The target is a BrnT family toxin from Microcystis, possibly a single domain of it: MKFDSFEWDESKRCSNIEKHNVDFEEILDLFDTSLYEIPDNRRGYGEKRTIAFGELEKQVYCLVYTLRGKSCRLISARRANERKRKAYYSFLKGR

The starting binder is a nanobody, numbered sequentially along its chain: QVQLQESGGGLVQAGGSLRLSCAASGNIFEYNPMGWYRQAPGKEREFVAAIMPGDRTKYADSVKGRFTISRDNAKNTVYLQMNSLKPEDTAVYYCASVFLDYWGQGTQVTVSS

Computed backbone of the complex, before any changes:
Amino acid sequence: MKFDSFEWDESKRCSNIEKHNVDFEEILDLFDTSLYEIPDNRRGYGEKRTIAFGELEKQVYCLVYTLRGKSCRLISARRANERKRKAYYSFLKGR
Amino acid sequence: QVQLQESGGGLVQAGGSLRLSCAASGNIFEYNPMGWYRQAPGKEREFVAAIMPGDRTKYADSVKGRFTISRDNAKNTVYLQMNSLKPEDTAVYYCASVFLDYWGQGTQVTVSS
Repeated sequence: MKFDSFEWDESKRCSNIEKHNVDFEEILDLFDTSLYEIPDNRRGYGEKRTIAFGELEKQVYCLVYTLRGKSCRLISARRANERKRKAYYSFLKGR
Repeated sequence: QVQLQESGGGLVQAGGSLRLSCAASGNIFEYNPMGWYRQAPGKEREFVAAIMPGDRTKYADSVKGRFTISRDNAKNTVYLQMNSLKPEDTAVYYCASVFLDYWGQGTQVTVSS
């Protein structure tokens, strides 16, 4: 899916760096890759979140984002743990 | 939010069969790959089987040909049919989302020789 722009809460970007050692600004190229996307329908929000898995430079990432108009709003980003990394290569690369 | 509940575990003789069920409290299976994992005493949790939303499946080598994962979307339930059971299959079996962190509480399977 193509977006016109990216956005985020700056305090969320800082918190994400502290918690996960991932900077939103440094992983935007993931959106130029083939992402595996899972709709986050777990909550009855008026705003829909998407969970996405993708690979950048042999590292698997898990992103959470939402759409604001044609803008992609990043909520969190982290490296996939070993279980999810193995599953990514086993299922998603070979699908 | 989403809760997973396993059932169908128990004690069975080697060579026997069991069918495990995993019911979800919400419509998680439509978009989420689901799987079974197991943990034997003193060992780390290991992958057993998974099923994709498009019904493609994957199995650990140790269970291929003996175990079958399936699902019923209308019942919001995933199954694990376990045939030709061995004592090595003794473990707590967990239902989980493959790419999310939803886990059931587990069901004990004990295979006696």

All structures and binding changes here come from computer predictions, not measurements.

## Design 1: V98S/F99W/Y102S

If the binder undergoes V98S/F99W/Y102S, all in its CDR3 loop, the complex is predicted to form far less readily. In the starting design, binder F99 nestles among target I38, F53, A87, Y88 and L92, a largely hydrophobic pocket. Binder V98 makes a backbone hydrogen bond to target R83, and Y102 lies against target R42. The variant has no reliable docked position. Tryptophan may be too bulky for the pocket, but the serines could also be responsible.

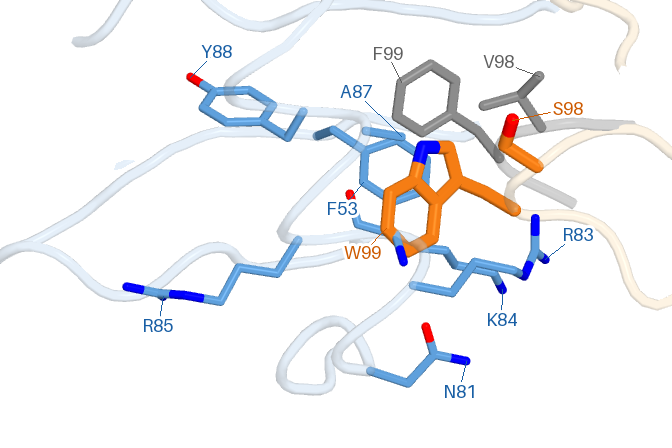
F99W and V98S laid onto the earlier pose near target F53, R83, A87 and Y88, with old side chains gray, new ones orange and target residues blue. Each close-up shows one of several predicted models, with close polar atoms joined by dashes; the text goes by what most predictions agree on, which may be fewer bonds.

## Design 2: P33M/F99M/D101V

P33M/F99M/D101V probably leaves the binder holding the target much less tightly, according to the prediction. Binder P33, in CDR1, originally rests on target Y36, while D101, in CDR3, forms salt bridges with target R83 and K84. Valine cannot pair with those charges, and methionine at 99 replaces a flat ring with a flexible chain. No convincing complex emerges, so the three effects cannot be separated.

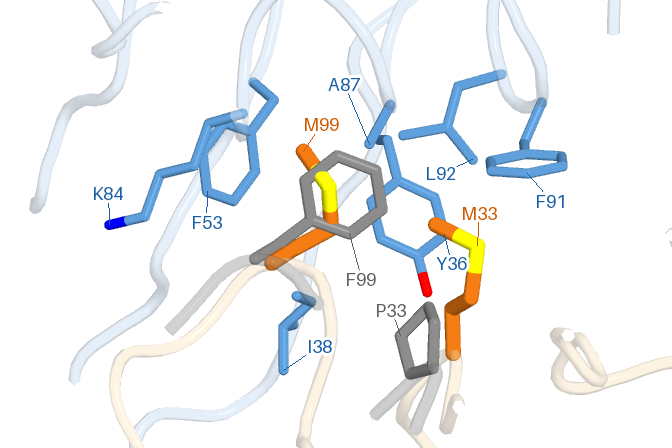
F99M and P33M near target Y36, I38, F53 and F91.

## Design 3: D101E

In the D101E variant, predicted recognition of the target is poorer than in the starting design. Glutamate keeps the salt bridges to target R83 and K84, lies along K84 and adds a hydrogen bond to target N81. These contacts don't explain the decline, though the longer side chain may be more costly to hold in place.

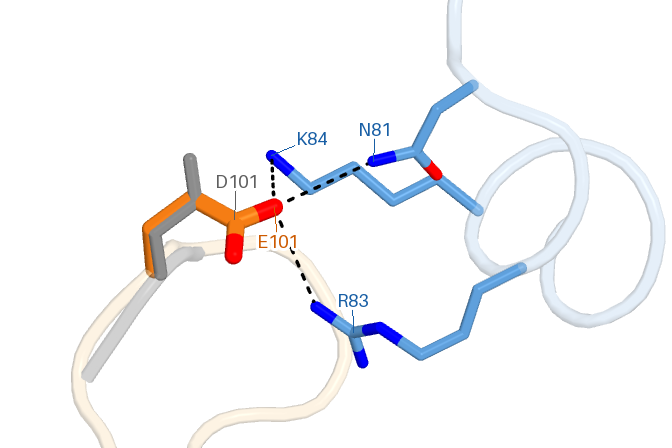
D101E beside target N81, R83 and K84.

## Design 4: P33Y/K58D

All told, the P33Y/K58D variant is predicted to bind more strongly than the starting design. Where proline touched target Y36, the new tyrosine reaches A87 and F91 on a target helix, a nonpolar surface that suits an aromatic ring. In CDR2, D58 keeps the hydrogen bond that lysine made to target S90 but gives up its contact with F91.

Nearby, binder P53 now meets target F91, and binder R56 gains a hydrogen bond to the backbone of target S90 and a contact with G94. Binder Y31, A50 and F99 lose touch with target P39, F91 and L92, respectively. Either substitution could drive the gain, and both carry forward in the best design so far.

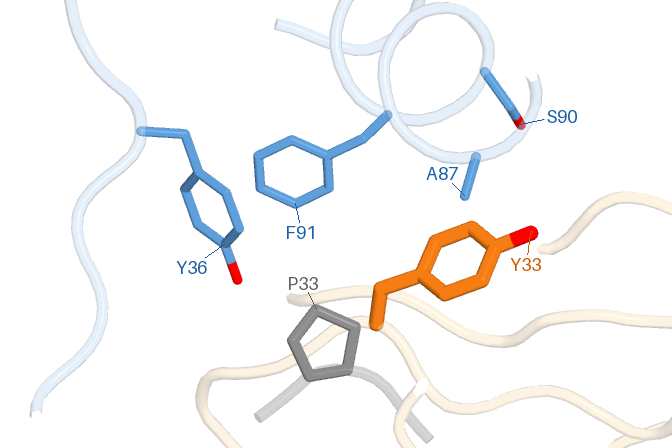
P33Y near target Y36, A87, S90 and F91.

## Design 5: P53I/D58P/F99L

If we introduce P53I/D58P/F99L, we can expect much looser binding than with the best design so far. The substitutions alter binder P53's contact with target F91, remove the carboxylate that bonds to target S90, and put a smaller side chain in the pocket, where F99 now also touches target Y36. The variant finds no dependable pose. Moving a proline within CDR2 may distort the loop, and leucine may fill the pocket poorly.

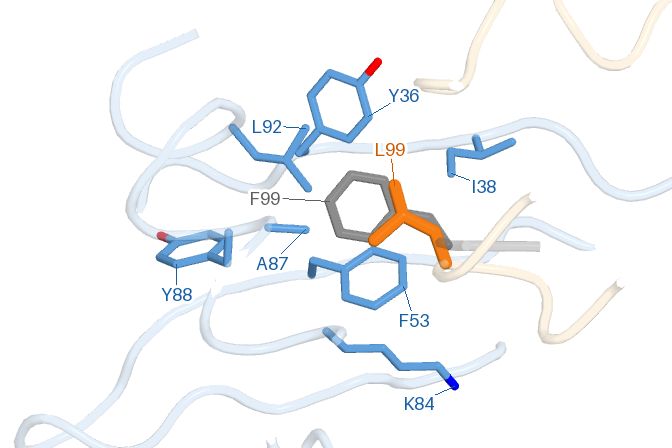
F99L among target Y36, I38, F53, A87 and Y88.

## Design 6: R56V/D101P

With R56V/D101P, the complex is expected to form far less readily than with Design 4. There, binder R56 in CDR2 hydrogen bonds to the backbone of target S90 and F91, and D101 pairs with target K84. Neither valine nor proline can supply these polar interactions. Their loss is a plausible cause, although the modelled complex is too uncertain to show new contacts.

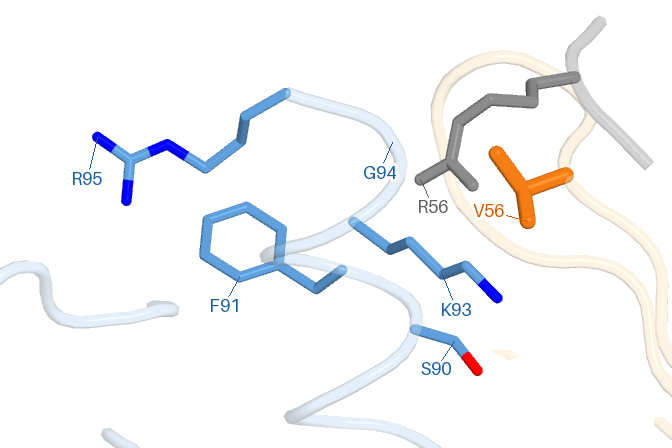
R56V near target S90, F91 and G94.

## Design 7: F99Y

F99Y probably leaves the binder attached much less tightly than Design 4, as modelled. The ring still sits against target Y36, I38, F53 and A87, and tyrosine adds hydrogen bonds to the backbone of A87 and Y88. Elsewhere, binder Y31 gains contacts with target Y36 and P39, while binder D58 loses its bond to target S90.

The only chemical change is one hydroxyl group. The pocket seems to accommodate it poorly, perhaps because burying it costs more than its hydrogen bonds return, or because it nudges the binder out of position.

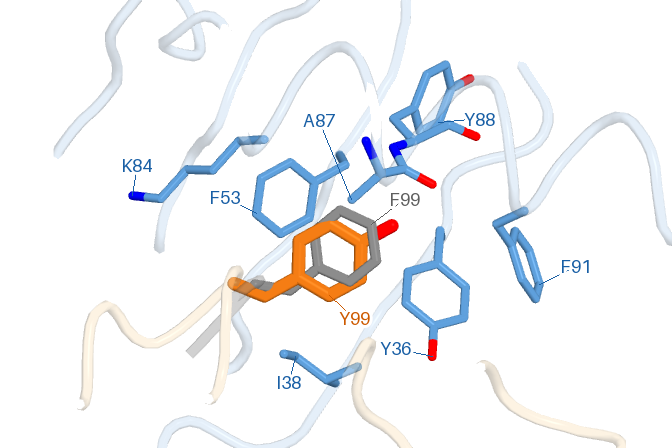
F99Y among target Y36, I38, F53, A87 and Y88.

## Design 8: R56S/D101E

In the R56S/D101E variant, computed recognition of the target is poorer than in the best design so far. Serine only grazes target G94 and loses arginine's hydrogen bonds to the backbone of S90 and F91. Binder P53 also slips off target F91, while E101 keeps the salt bridge to target K84. D101E was unfavorable alone in Design 3, so the shorter side chain at 56 need not be the whole cause.

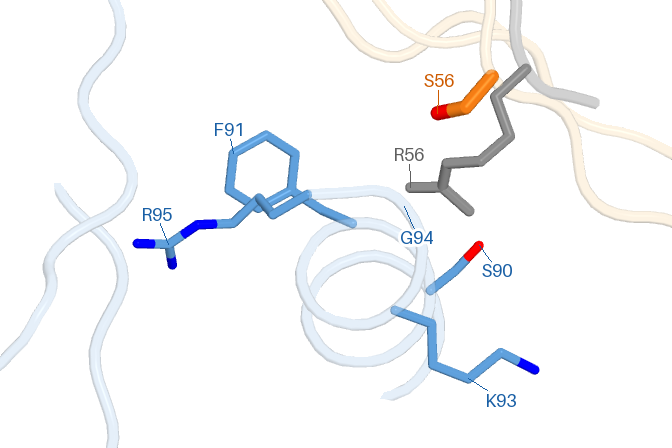
R56S near target S90, F91 and G94.

## Design 9: M52L/R56I

Overall, the M52L/R56I variant is predicted to bind more weakly than Design 4. Leucine at CDR2 position 52 covers target F91, as methionine did. Isoleucine at 56 keeps the contact with target G94 but cannot hydrogen bond to the helix backbone, and binder P53 again loses F91. The missing bonds are a likely explanation, though leucine may contribute.

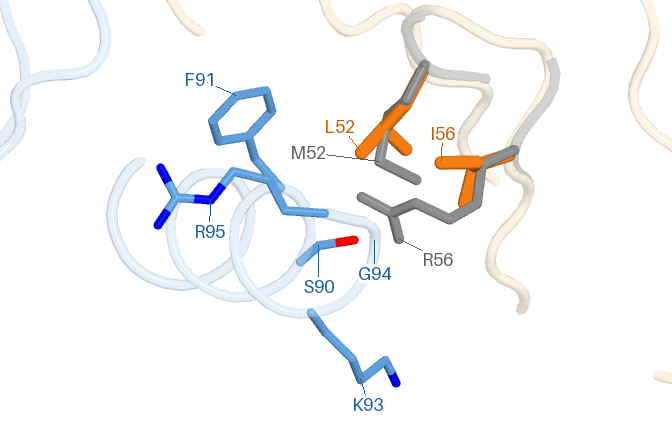
R56I and M52L near target S90, F91 and G94.

## Design 10: M52W/L100R/Y102W

If we introduce M52W/L100R/Y102W, the prediction shows tighter binding than with Design 4. Methionine at 52 touched only target F91, whereas tryptophan spans Y36, S90 and F91 and hydrogen bonds to S90. Its broad ring and NH group suit this mix of aromatic and polar neighbors.

In CDR3, R100 keeps leucine's contact with target I38 and adds a hydrogen bond to the backbone of target P39. W102 gives up tyrosine's packing and hydrogen bond with target R42 and merely brushes N41. Binder R56 also loses its bond to target F91. The contacts point toward W52, but this design cannot isolate its effect. All three substitutions carry forward.

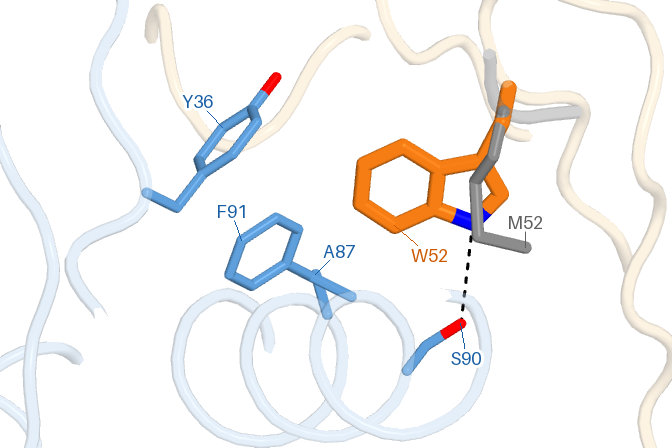
M52W beside target Y36, A87, S90 and F91.

## Design 11: F99Y/D101E

If the binder undergoes F99Y/D101E, the complex should form far less readily than with Design 10, by prediction. Binder F99 had been seated among target Y36, F53, A87 and Y88, with D101 paired to target K84. Now no pose can be trusted. Each substitution was unfavorable alone, and the changes inherited from Design 10 do not rescue the pair.

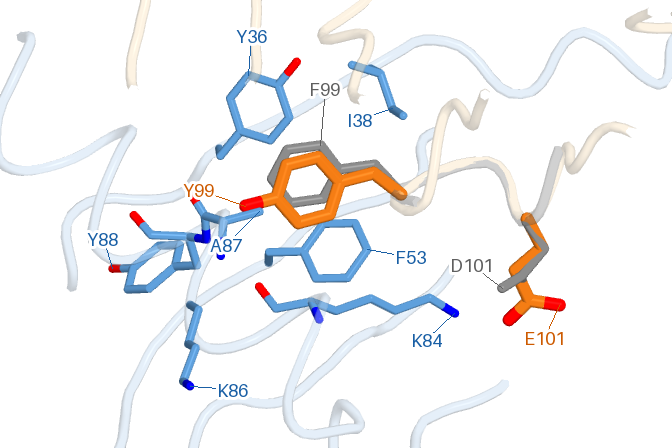
F99Y and D101E laid onto the earlier pose near target Y36, F53, K84 and Y88.

## Design 12: R56Y/F99V

R56Y/F99V is likely to leave the binder holding on much less tightly than the best design so far, the calculation suggests. Tyrosine replaces the arginine bonded to the backbone of target S90, and valine is probably too short to reach across the pocket between target Y36 and Y88. With no well-defined complex, either could be responsible.

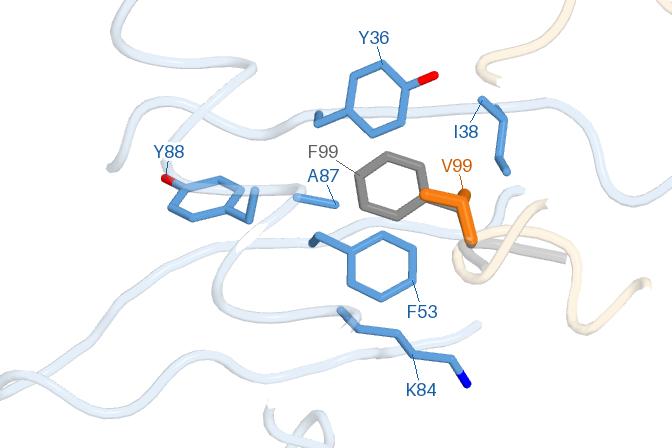
F99V laid onto the earlier pose among target Y36, F53, A87 and Y88.

## Design 13: R56Y/W102Y

In the R56Y/W102Y variant, predicted recognition is far poorer than in Design 10. Binder Y56 leans on target K93 and G94 but lacks the hydrogen bond to the backbone of S90. Position 102 returns to its original tyrosine, which skims target N41 just as tryptophan did. That makes position 56 the likelier cause, and suggests that extra packing there cannot replace arginine's polar contact.

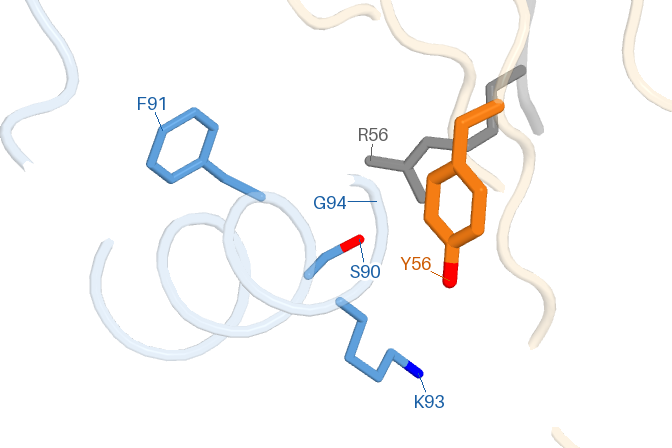
R56Y near target S90, F91, K93 and G94.

## Design 14: N32D

On balance, the N32D variant is predicted to bind more strongly than Design 10. Binder N32, in CDR1, has no steady contact with the target, and aspartate only lightly touches target Y36. The larger changes are indirect. Binder Y31 gains a backbone hydrogen bond to target Y36 and a contact with P39, and binder R56 gains another hydrogen bond to target S90.

Aspartate may help settle CDR1 against the target. However, the same Y31 contacts appeared in Design 7, so they are no guarantee of improvement. N32D carries forward.

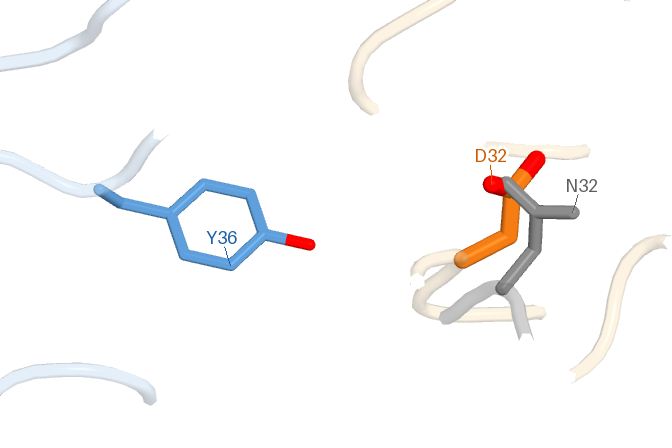
N32D beside target Y36.

## Design 15: D58T

If we introduce D58T, we can expect much looser binding than with Design 14. Aspartate hydrogen bonds to target S90, whereas threonine hardly reaches it. Binder W52 also loses its bond to S90, and binder Y31 loses target Y36 and P39. New contacts from binder V98 to target R83 and K84 do not compensate. Position 58 seems to need a polar group that reaches S90, perhaps steadying the wider interface.

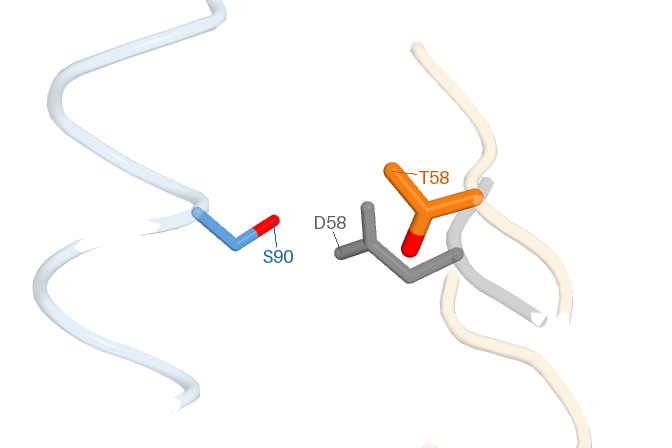
D58T beside target S90.

## Design 16: D58I/F99R

With D58I/F99R, the complex is predicted to form far less readily than with the best design so far. Isoleucine cannot make aspartate's hydrogen bond to target S90, and arginine brings a charge to the hydrophobic pocket that held F99. No credible docking results, consistent with the sensitivity of both positions in Designs 7 and 15.

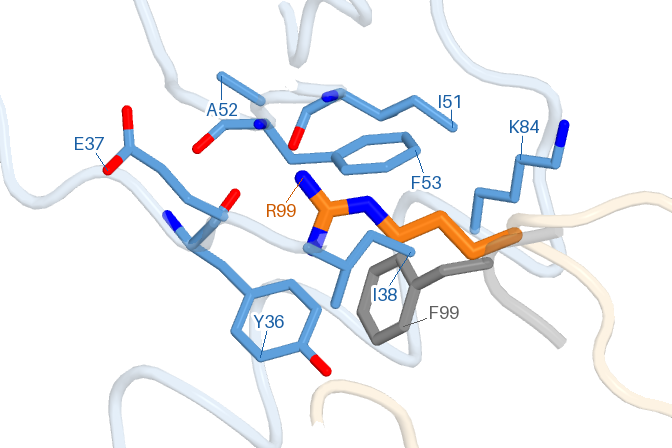
F99R laid onto the earlier pose near target Y36, I38, F53 and K84.

## Design 17: R100L

R100L probably leaves the binder holding the target about as tightly as Design 14, according to the prediction. Leucine, the original residue, keeps the contact with target I38 and adds one with R42, but loses the hydrogen bond to the backbone of P39. Binder D32 picks up target I38, and W102 shifts from target N41 to R42. The trade appears even, suggesting that arginine is dispensable here. R100 stays in place.

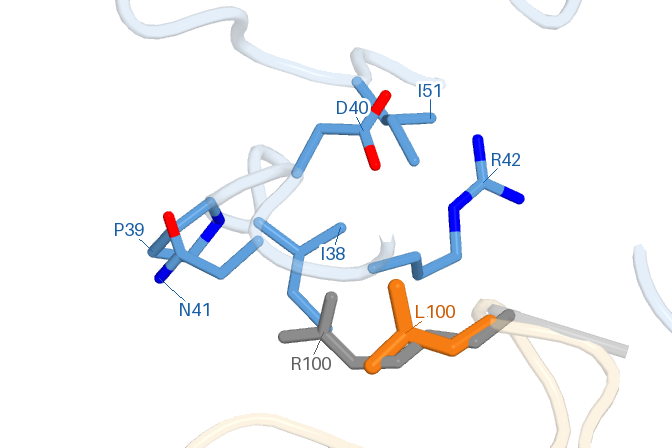
R100L near target I38, P39, N41 and R42.

## What this target wants from a binder

The best design overall is Design 14, which carries N32D/P33Y/M52W/K58D/L100R/Y102W. It has a confidently modelled interface and is predicted to bind far more strongly than the starting design.

Its sequence is: QVQLQESGGGLVQAGGSLRLSCAASGNIFEYDYMGWYRQAPGKEREFVAAIWPGDRTDYADSVKGRFTISRDNAKNTVYLQMNSLKPEDTAVYYCASVFRDWWGQGTQVTVSS

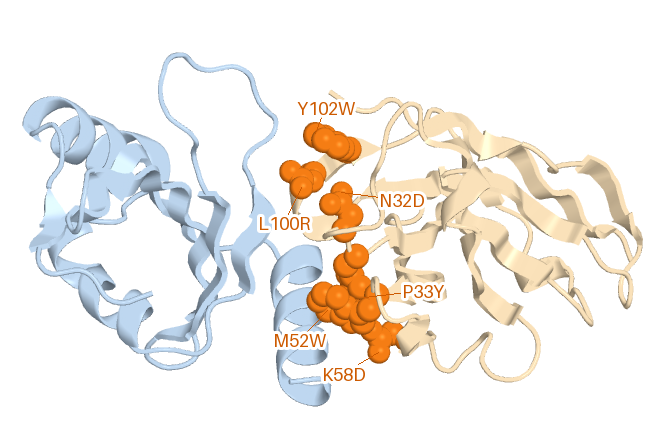
The final complex, with the target pale blue, the binder pale orange and side chains that differ from the start shown as orange spheres.

The predictions favor phenylalanine at binder position 99, in the pocket formed by target Y36, F53, A87 and Y88. Every design that replaces it fares far worse, although only tyrosine is tested alone.

Around target S90, they favor side chains that can hydrogen bond to the helix: arginine at binder 56 and aspartate at 58. Aromatic residues at binder 33 and 52 cover the neighboring target A87, F91 and Y36, though each arrives alongside other substitutions.

At the basic patch of target R83 and K84, the predictions prefer aspartate to glutamate at binder 101, with framework residues Y37 and W103 resting against R83. They also favor aspartate at binder 32, where neighboring Y31 meets target Y36, I38 and P39. Position 100 accepts either arginine or leucine against target I38.

The changes to avoid, by these predictions, are adding a polar group or changing the size at 99, losing the hydrogen bonds at 56 or 58, and lengthening or removing the acidic side chain at 101.